# Swapping residues in a nanobody against a thiamine-binding domain protein

The target is a thiamine-binding protein domain-containing protein from Pseudodesulfovibrio.

Target sequence: MSVVVQFSIFPLHATGSLAPYVARAVEVVRASGLPFQLGPMGTVVEGEWGEVMAVINACYRELEPDFDRIYVSFTADSRRGRQDGMASKVASVLGQTRDKS

Starting nanobody, numbered sequentially: EVQLQASGGGLVQAGGSLRLSCAASGSGFRVYGMAWYRQSPGKERELVAKSNFVGIKYADSVKGRFTISNDAAKNTVDLQMNSLKPEDTAVYYCNALPLPRRGNTLDAFDVWGQGTQVTVSS

Backbone model:
Amino acid sequence: MSVVVQFSIFPLHATGSLAPYVARAVEVVRASGLPFQLGPMGTVVEGEWGEVMAVINACYRELEPDFDRIYVSFTADSRRGRQDGMASKVASVLGQTRDKS
Amino acid sequence: EVQLQASGGGLVQAGGSLRLSCAASGSGFRVYGMAWYRQSPGKERELVAKSNFVGIKYADSVKGRFTISNDAAKNTVDLQMNSLKPEDTAVYYCNALPLPRRGNTLDAFDVWGQGTQVTVSS
Repeated sequence: MSVVVQFSIFPLHATGSLAPYVARAVEVVRASGLPFQLGPMGTVVEGEWGEVMAVINACYRELEPDFDRIYVSFTADSRRGRQDGMASKVASVLGQTRDKS
Repeated sequence: EVQLQASGGGLVQAGGSLRLSCAASGSGFRVYGMAWYRQSPGKERELVAKSNFVGIKYADSVKGRFTISNDAAKNTVDLQMNSLKPEDTAVYYCNALPLPRRGNTLDAFDVWGQGTQVTVSS
């Protein structure tokens, strides 16, 4: 099963910019070696269910020692027999919204 | 500062076995994974095996023959190499995969050990 997950994780009640904390989570995602994309609404990761959940768990554990409250949200799309699900989803939308050009 | 020490190389006949070991030393770091790469003369360094928090991956050329394992208590990663072939001859390097540091460190940190020569004679 190919799972595409989009998730966001950030501390609550942190002072200052959240960018350093988001960057730490992104480095954890990069260290997974799974296909991923950064976006304005969160990070997209593709893999098997156990792999993508391990990424979210690792991101939480990376932030947990430093913050009293952490917000995590995610959505997941699981499909049997899919490969390159992130690229396929984008291509499908582009094909529907414009002609063959 | 983190340092990686690779050892266990040597000369072996085809069909033989070797076990490489890589030890991480230093303080103030967290290792999310470690990997083995190899480089033959005139070729680019290629991934052999890696182990991280999501799993283990091998290059196709070594699947079924090589096994990567770690020992968190000793901060070591080993590569058991069985059924060695002359084409496995290379300098083998261990690498710590990007290491997020506690605090506001933004950059991935690639750390490489010194290579260890593996020579497989026919």

All structures and changes in binding here are predicted, not measured.

## Pro100 to Phe

Problem: The binder's Pro100, in CDR3, only grazes the target's Glu62. Would Phe here be predicted to bind better or worse than the starting design?

Solution: Better, and this mutant becomes the reference. Phe100 makes no lasting contact, but the binder's Arg101 gains a salt bridge to target Glu62, and its Tyr32 reaches target Ala31. Removing the rigid proline may let the loop settle differently.

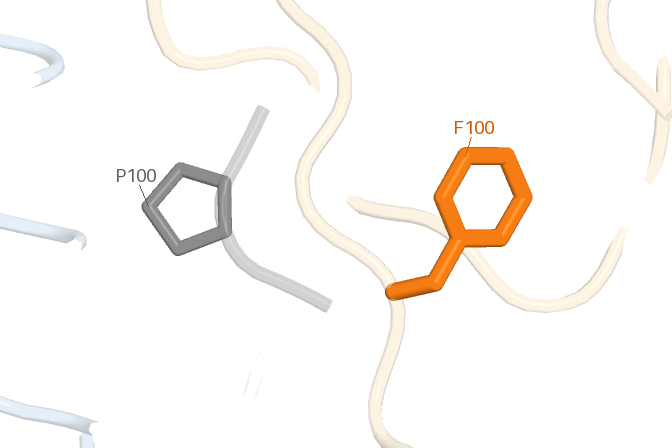
Pro100 to Phe, with the old side chain overlaid in gray and the new one in orange; target residues, blue in close-ups, are too distant to appear. Here and below, any dashes link polar atoms that lie close in one sampled model; the description keeps to bonds found in a majority of the models.

## Tyr32 to Arg, Leu99 to Phe, Asn104 to Asp

Problem: The binder's Tyr32 and Leu99 both rest on target Val28 and Ala31, with Tyr32 also hydrogen-bonding to Glu62. Its Asn104 touches target Pro20, Tyr21 and Arg24. Do these swaps improve predicted recognition?

Solution: No, it worsens greatly, and the model finds no reliable pose. Changing both residues over one hydrophobic patch may disrupt it, but no single swap can be blamed.

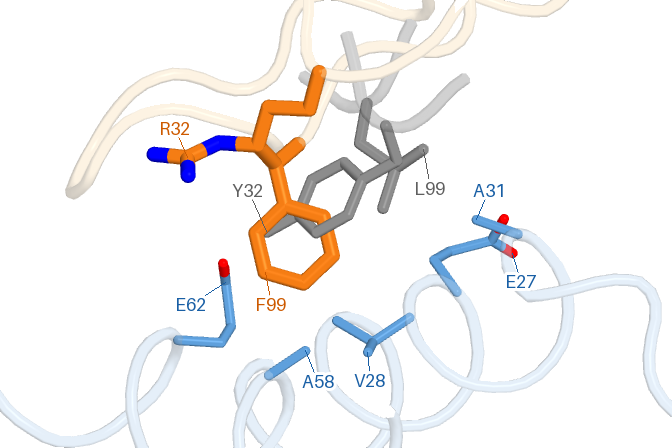
Tyr32 to Arg and Leu99 to Phe near target Val28, Ala31 and Glu62.

## Asn52 to Arg, Lys57 to Arg, Arg101 to Tyr

Problem: The binder's Asn52 hydrogen-bonds to the backbone of target Ser32, Lys57 brushes target Glu51, and Arg101 pairs with target Glu62 and Asp66. Is computed binding better after these swaps?

Solution: No, it is far worse, with no dependable placement. Tyrosine cannot replace Arg101's salt bridges, which plausibly contributes.

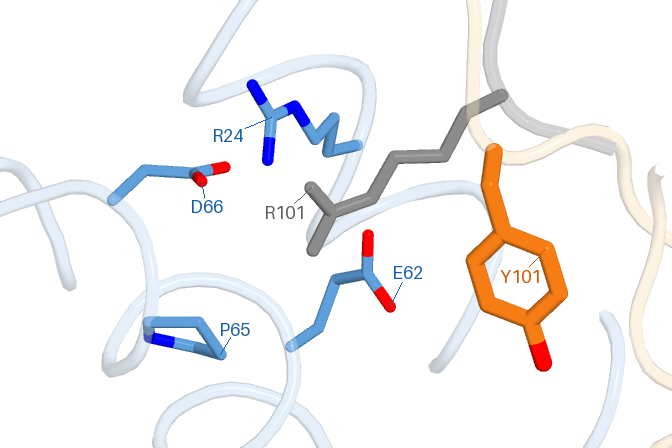
Arg101 to Tyr, overlaid on the earlier pose near target Arg24, Glu62 and Asp66.

## Tyr32 to Arg

Problem: The binder's Tyr32, in CDR1, covers target Val28 and Ala31 and hydrogen-bonds to Glu62. Is Arg, on its own, a favourable swap in the model?

Solution: No, unfavourable, and the pose is uncertain. Arginine could pair with Glu62, but in this background that apparently does not repay the loss of the ring's packing.

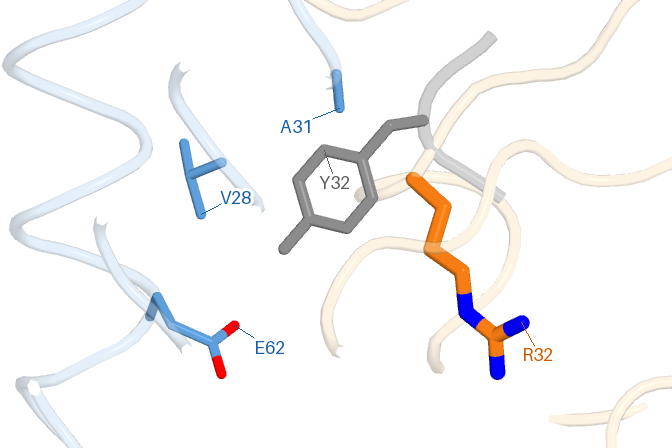
Tyr32 to Arg beside target Val28, Ala31 and Glu62.

## Tyr32 to Arg, Pro98 to Leu, Leu99 to Phe

Problem: The binder's Tyr32 and Leu99 share target Val28 and Ala31, while Pro98 has no stable contact. Do these swaps leave predicted binding better or worse than the reference?

Solution: Far better, and this mutant becomes the reference. Arg32 forms a salt bridge with target Glu62, which binder Arg101 gives up. Phe99 lies against target Val28, Ala31 and Glu62, and the binder's Ala108 gains a backbone hydrogen bond to target Glu27.

Phe99 may supply the ring that Tyr32 surrenders. Leu98 makes no lasting contact, but losing the proline could let CDR3 accommodate the new arrangement. That is an inference, since the earlier Arg32 and Phe99 mutant also differs at position 104.

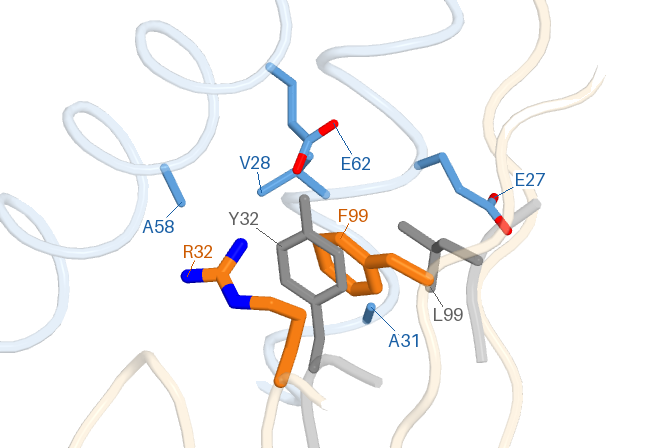
Leu99 to Phe and Tyr32 to Arg near target Val28, Ala31 and Glu62.

## Arg102 to Ile, Asn104 to Asp, Ala108 to Glu

Problem: The binder's Arg102 has no steady partner, Asn104 touches target Tyr21 and Arg24, and Ala108 bonds through its backbone to target Glu27 and Arg30. Do these swaps raise, lower or preserve expected binding?

Solution: They lower it sharply, leaving no credible pose. Glu108 would put a larger, negative side chain beside target Glu27, a possible cause among the three.

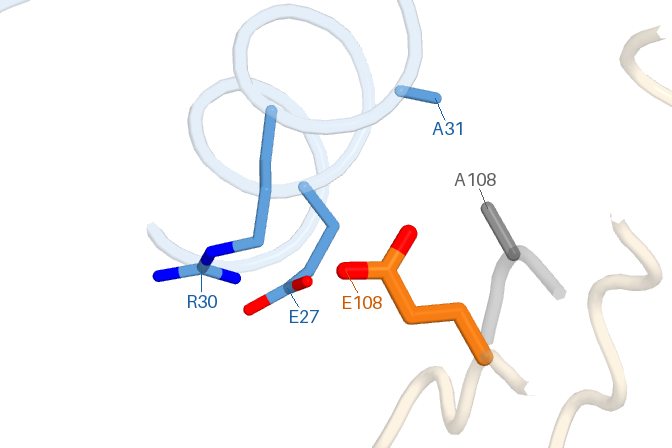
Ala108 to Glu near target Glu27, Arg30 and Ala31.

## Ala108 to Asn

Problem: The binder's Ala108 nestles against target Glu27, its backbone bonded to that residue and to target Arg30. Would Asn be predicted to bind better or worse?

Solution: Much worse. Asn108 hydrogen-bonds to target Glu27, but the original backbone bonds disappear, and the binder's Val54 leaves target Leu34. Alanine's small size probably lets the main chain approach closely.

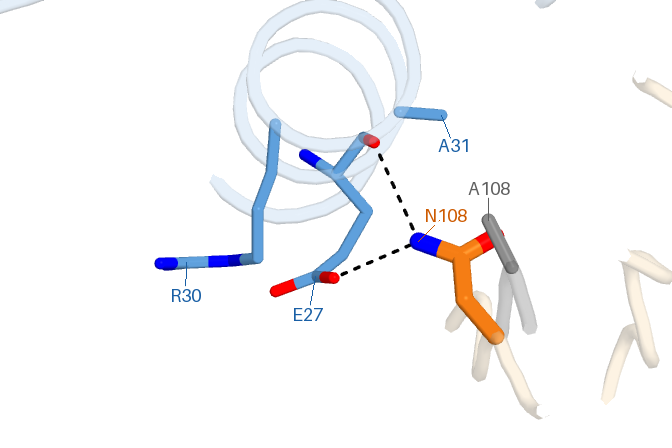
Ala108 to Asn beside target Glu27 and Arg30.

## Ala108 to Arg

Problem: Does replacing the binder's Ala108, again next to target Glu27 and Arg30, with Arg improve modelled recognition?

Solution: No, it worsens. Arg108 forms a salt bridge with Glu27, but sits against the like-charged target Arg30 and loses the backbone bonds. Here too, a larger side chain seems to cost more than it adds.

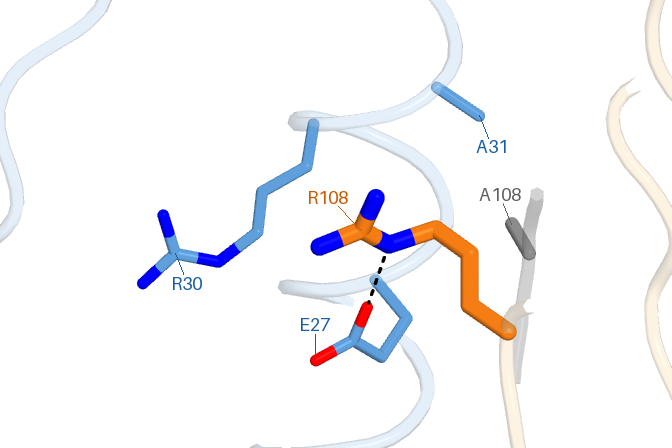
Ala108 to Arg beside target Glu27 and Arg30.

## Leu106 to Lys

Problem: The binder's Leu106 lies among target Arg24, Glu27 and Glu62. Is predicted binding better with Lys?

Solution: No, it is far worse. Lys106 holds no steady contact, and the binder's Asn104 loses target Tyr21 and Arg24. Despite its charged neighbours, this position probably needs a hydrophobic group against the carbon stems of their side chains.

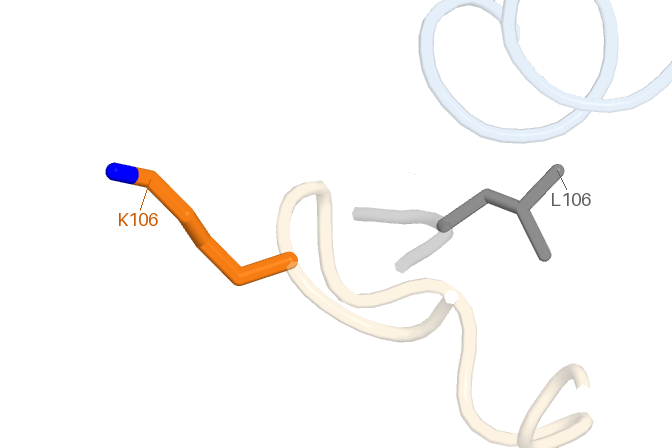
Leu106 to Lys, with the old binder overlaid on the new pose and no target residue near enough to draw.

## Arg30 to Tyr, Leu97 to Asn, Asp107 to Glu

Problem: The binder's Arg30 forms a salt bridge with target Glu62, Leu97 rests on target Ala31, and Asp107 sits near the like-charged target Glu27. Are these swaps computed to be favourable?

Solution: No, strongly unfavourable, and no trustworthy pose emerges. Removing a salt bridge and making a hydrophobic contact polar could both hurt.

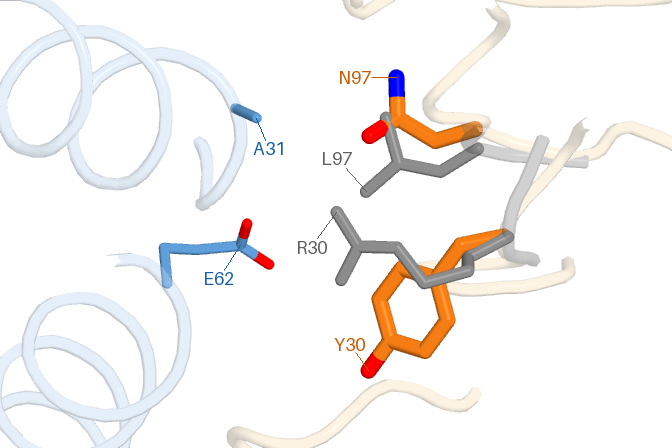
Arg30 to Tyr and Leu97 to Asn, overlaid on the earlier pose near target Ala31 and Glu62.

## Val54 to Ala, Arg101 to Glu, Leu106 to Ala

Problem: The binder's Val54 touches target Ser32, Leu34 and Glu51, Arg101 pairs with target Asp66, and Leu106 contacts target Arg24, Glu27 and Glu62. Is this mutant expected to bind better or worse than the reference?

Solution: Far worse, without a convincing pose. Two packing side chains shrink and Glu101 would face another acid, so several causes are plausible.

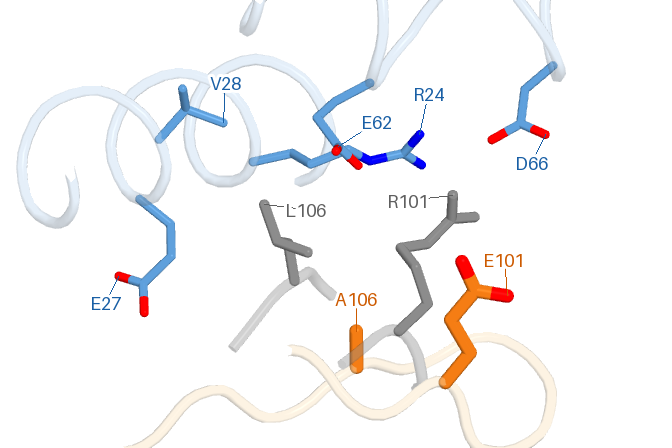
Leu106 to Ala and Arg101 to Glu, overlaid on the earlier pose near target Arg24, Glu27, Glu62 and Asp66.

## Asn52 to Asp, Leu97 to Tyr, Leu106 to Tyr

Problem: The binder's Asn52 skims target Ser32, Leu97 touches target Ala31, and Leu106 sits among target Arg24, Glu27 and Glu62. Do these swaps raise, lower or preserve predicted binding?

Solution: They lower it greatly, and the binder cannot be placed reliably. Tyrosines may be too bulky for the leucines' places, though no swap is isolated.

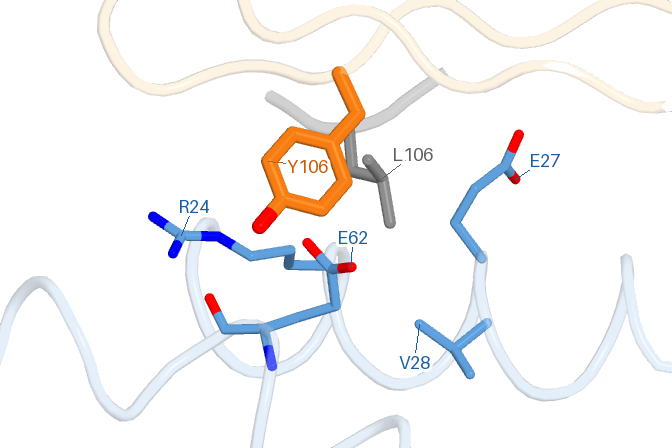
Leu106 to Tyr, overlaid on the earlier pose near target Arg24, Glu27 and Glu62.

## Leu106 to His

Problem: With His replacing the binder's Leu106, between target Arg24, Glu27 and Glu62, is modelled binding better or worse?

Solution: Much worse. His106 still touches Arg24 and hydrogen-bonds to Glu62, but loses Glu27, while binder Asn104 loses its backbone bond to Arg24. A flat, polar ring apparently fills this spot less well than leucine.

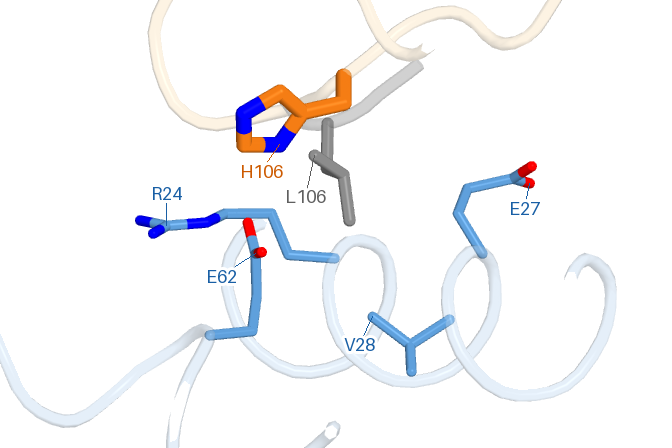
Leu106 to His among target Arg24, Glu27 and Glu62.

## Asn104 to Asp

Problem: The binder's Asn104 leans on target Tyr21, and its backbone bonds to target Arg24. Does Asp alone improve predicted recognition?

Solution: No, it is about the same, and the reference stays. Asp104 keeps both contacts, probably because it is similar in size and the hydrogen bond uses the main chain.

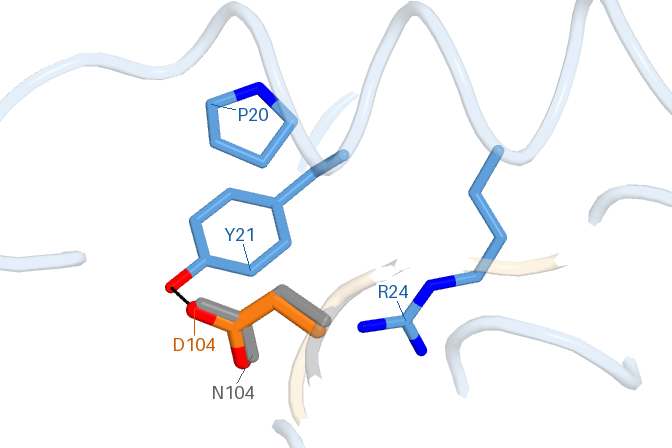
Asn104 to Asp near target Pro20, Tyr21 and Arg24.

## Asn104 to Arg

Problem: Is computed binding better when the binder's Asn104, beside target Tyr21 and Arg24, becomes Arg?

Solution: Not better, essentially unchanged, so the swap is not kept. Arg104 preserves both contacts and adds target Pro20. With either charge tolerated, the backbone seems to matter more than the side chain.

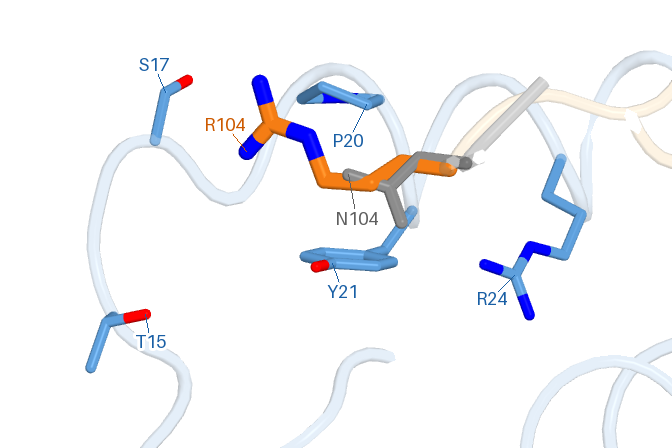
Asn104 to Arg near target Pro20, Tyr21 and Arg24.

## Phe99 to Leu, Arg101 to Phe, Ala108 to Pro

Problem: The binder's Phe99 covers target Val28, Ala31 and Glu62, Arg101 pairs with target Asp66, and Ala108's backbone binds target Glu27 and Arg30. Are these swaps predicted to be favourable?

Solution: No, very unfavourable, with no reliable pose. The ring at 99 and the charge at 101 both go, and proline has no backbone NH to donate. Any of these could matter.

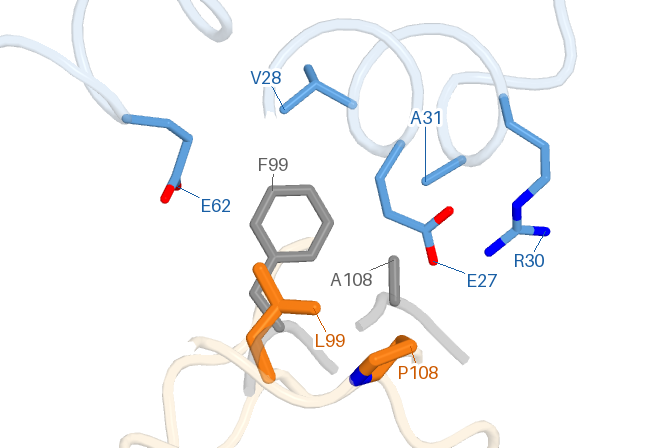
Ala108 to Pro and Phe99 to Leu, overlaid on the earlier pose near target Glu27, Val28, Arg30 and Ala31.

## Arg101 to Lys, Asn104 to Asp, Asp107 to Glu

Problem: The binder's Arg101 pairs with target Asp66, Asn104 touches target Tyr21 and Arg24, and Asp107 lies near target Glu27. Do these conservative swaps leave expected binding better or worse?

Solution: Worse. Lys101 keeps the salt bridge, Asp104 adds a hydrogen bond to Tyr21, and Glu107 has no steady contact. However, the binder's Leu106 loses its packing on Glu27, and Ala108 its backbone bond there. As Asp104 alone is neutral, the other swaps are likelier causes.

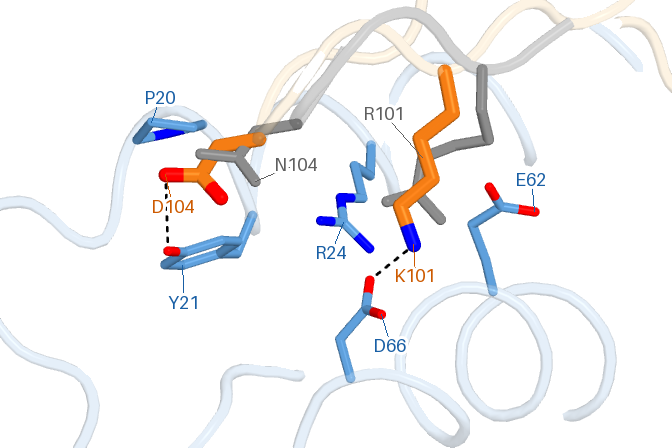
Asn104 to Asp and Arg101 to Lys near target Tyr21, Arg24 and Asp66.

## Arg101 to Trp, Asn104 to Val, Asp107 to Tyr

Problem: The binder's Arg101 pairs with target Asp66 but lies near the like-charged Arg24. Its Asn104 touches target Tyr21 and Arg24, and Asp107 neighbours target Glu27. Do these swaps raise, lower or preserve predicted binding?

Solution: They lower it sharply. Trp101 rests against target Arg24 and Glu62, Val104 keeps the old contacts, and Tyr107 finds no partner. Relieving two like-charge pairings may not offset losing the Asp66 salt bridge and binder Leu106's contact with Glu62.

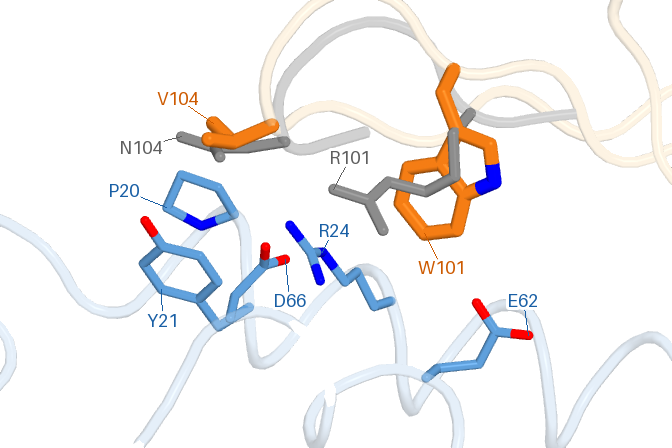
Asn104 to Val and Arg101 to Trp near target Tyr21, Arg24, Glu62 and Asp66.

## What this target wants from a binder

The best design carries Tyr32 to Arg, Pro98 to Leu, Leu99 to Phe and Pro100 to Phe. It is predicted to bind far better than the start, with a confidently modelled interface.

Final sequence: EVQLQASGGGLVQAGGSLRLSCAASGSGFRVRGMAWYRQSPGKERELVAKSNFVGIKYADSVKGRFTISNDAAKNTVDLQMNSLKPEDTAVYYCNALLFFRRGNTLDAFDVWGQGTQVTVSS

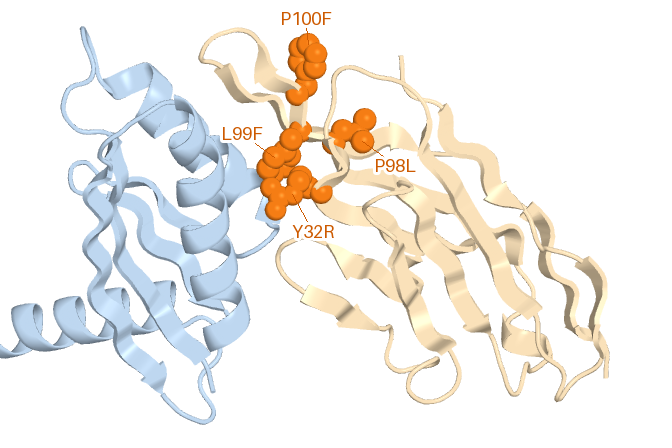
The final complex, with the target pale blue, the binder pale orange and the changed side chains as orange spheres.

The predictions favor hydrophobic cover over target Val28 and Ala31, supplied by the binder's Phe53 and Phe99, with Leu97 and Val54 alongside. Phe53 is never varied, so its role rests on contacts alone. They also favor positive charge facing the target's acids: binder Arg30 and Arg32 at Glu62, and Arg101 at Asp66. Arg32 succeeds only in the company of Leu98 and Phe99.

In CDR3, the predictions favor replacing the prolines at 98 (tested only in combination) and 100, and keeping hydrophobic Leu106 and small Ala108, whose backbone binds target Glu27 and Arg30. Position 104 accepts either charge. They disfavor polar residues at 106, larger ones at 108, and trading close packing or backbone bonds for an extra side-chain hydrogen bond or salt bridge.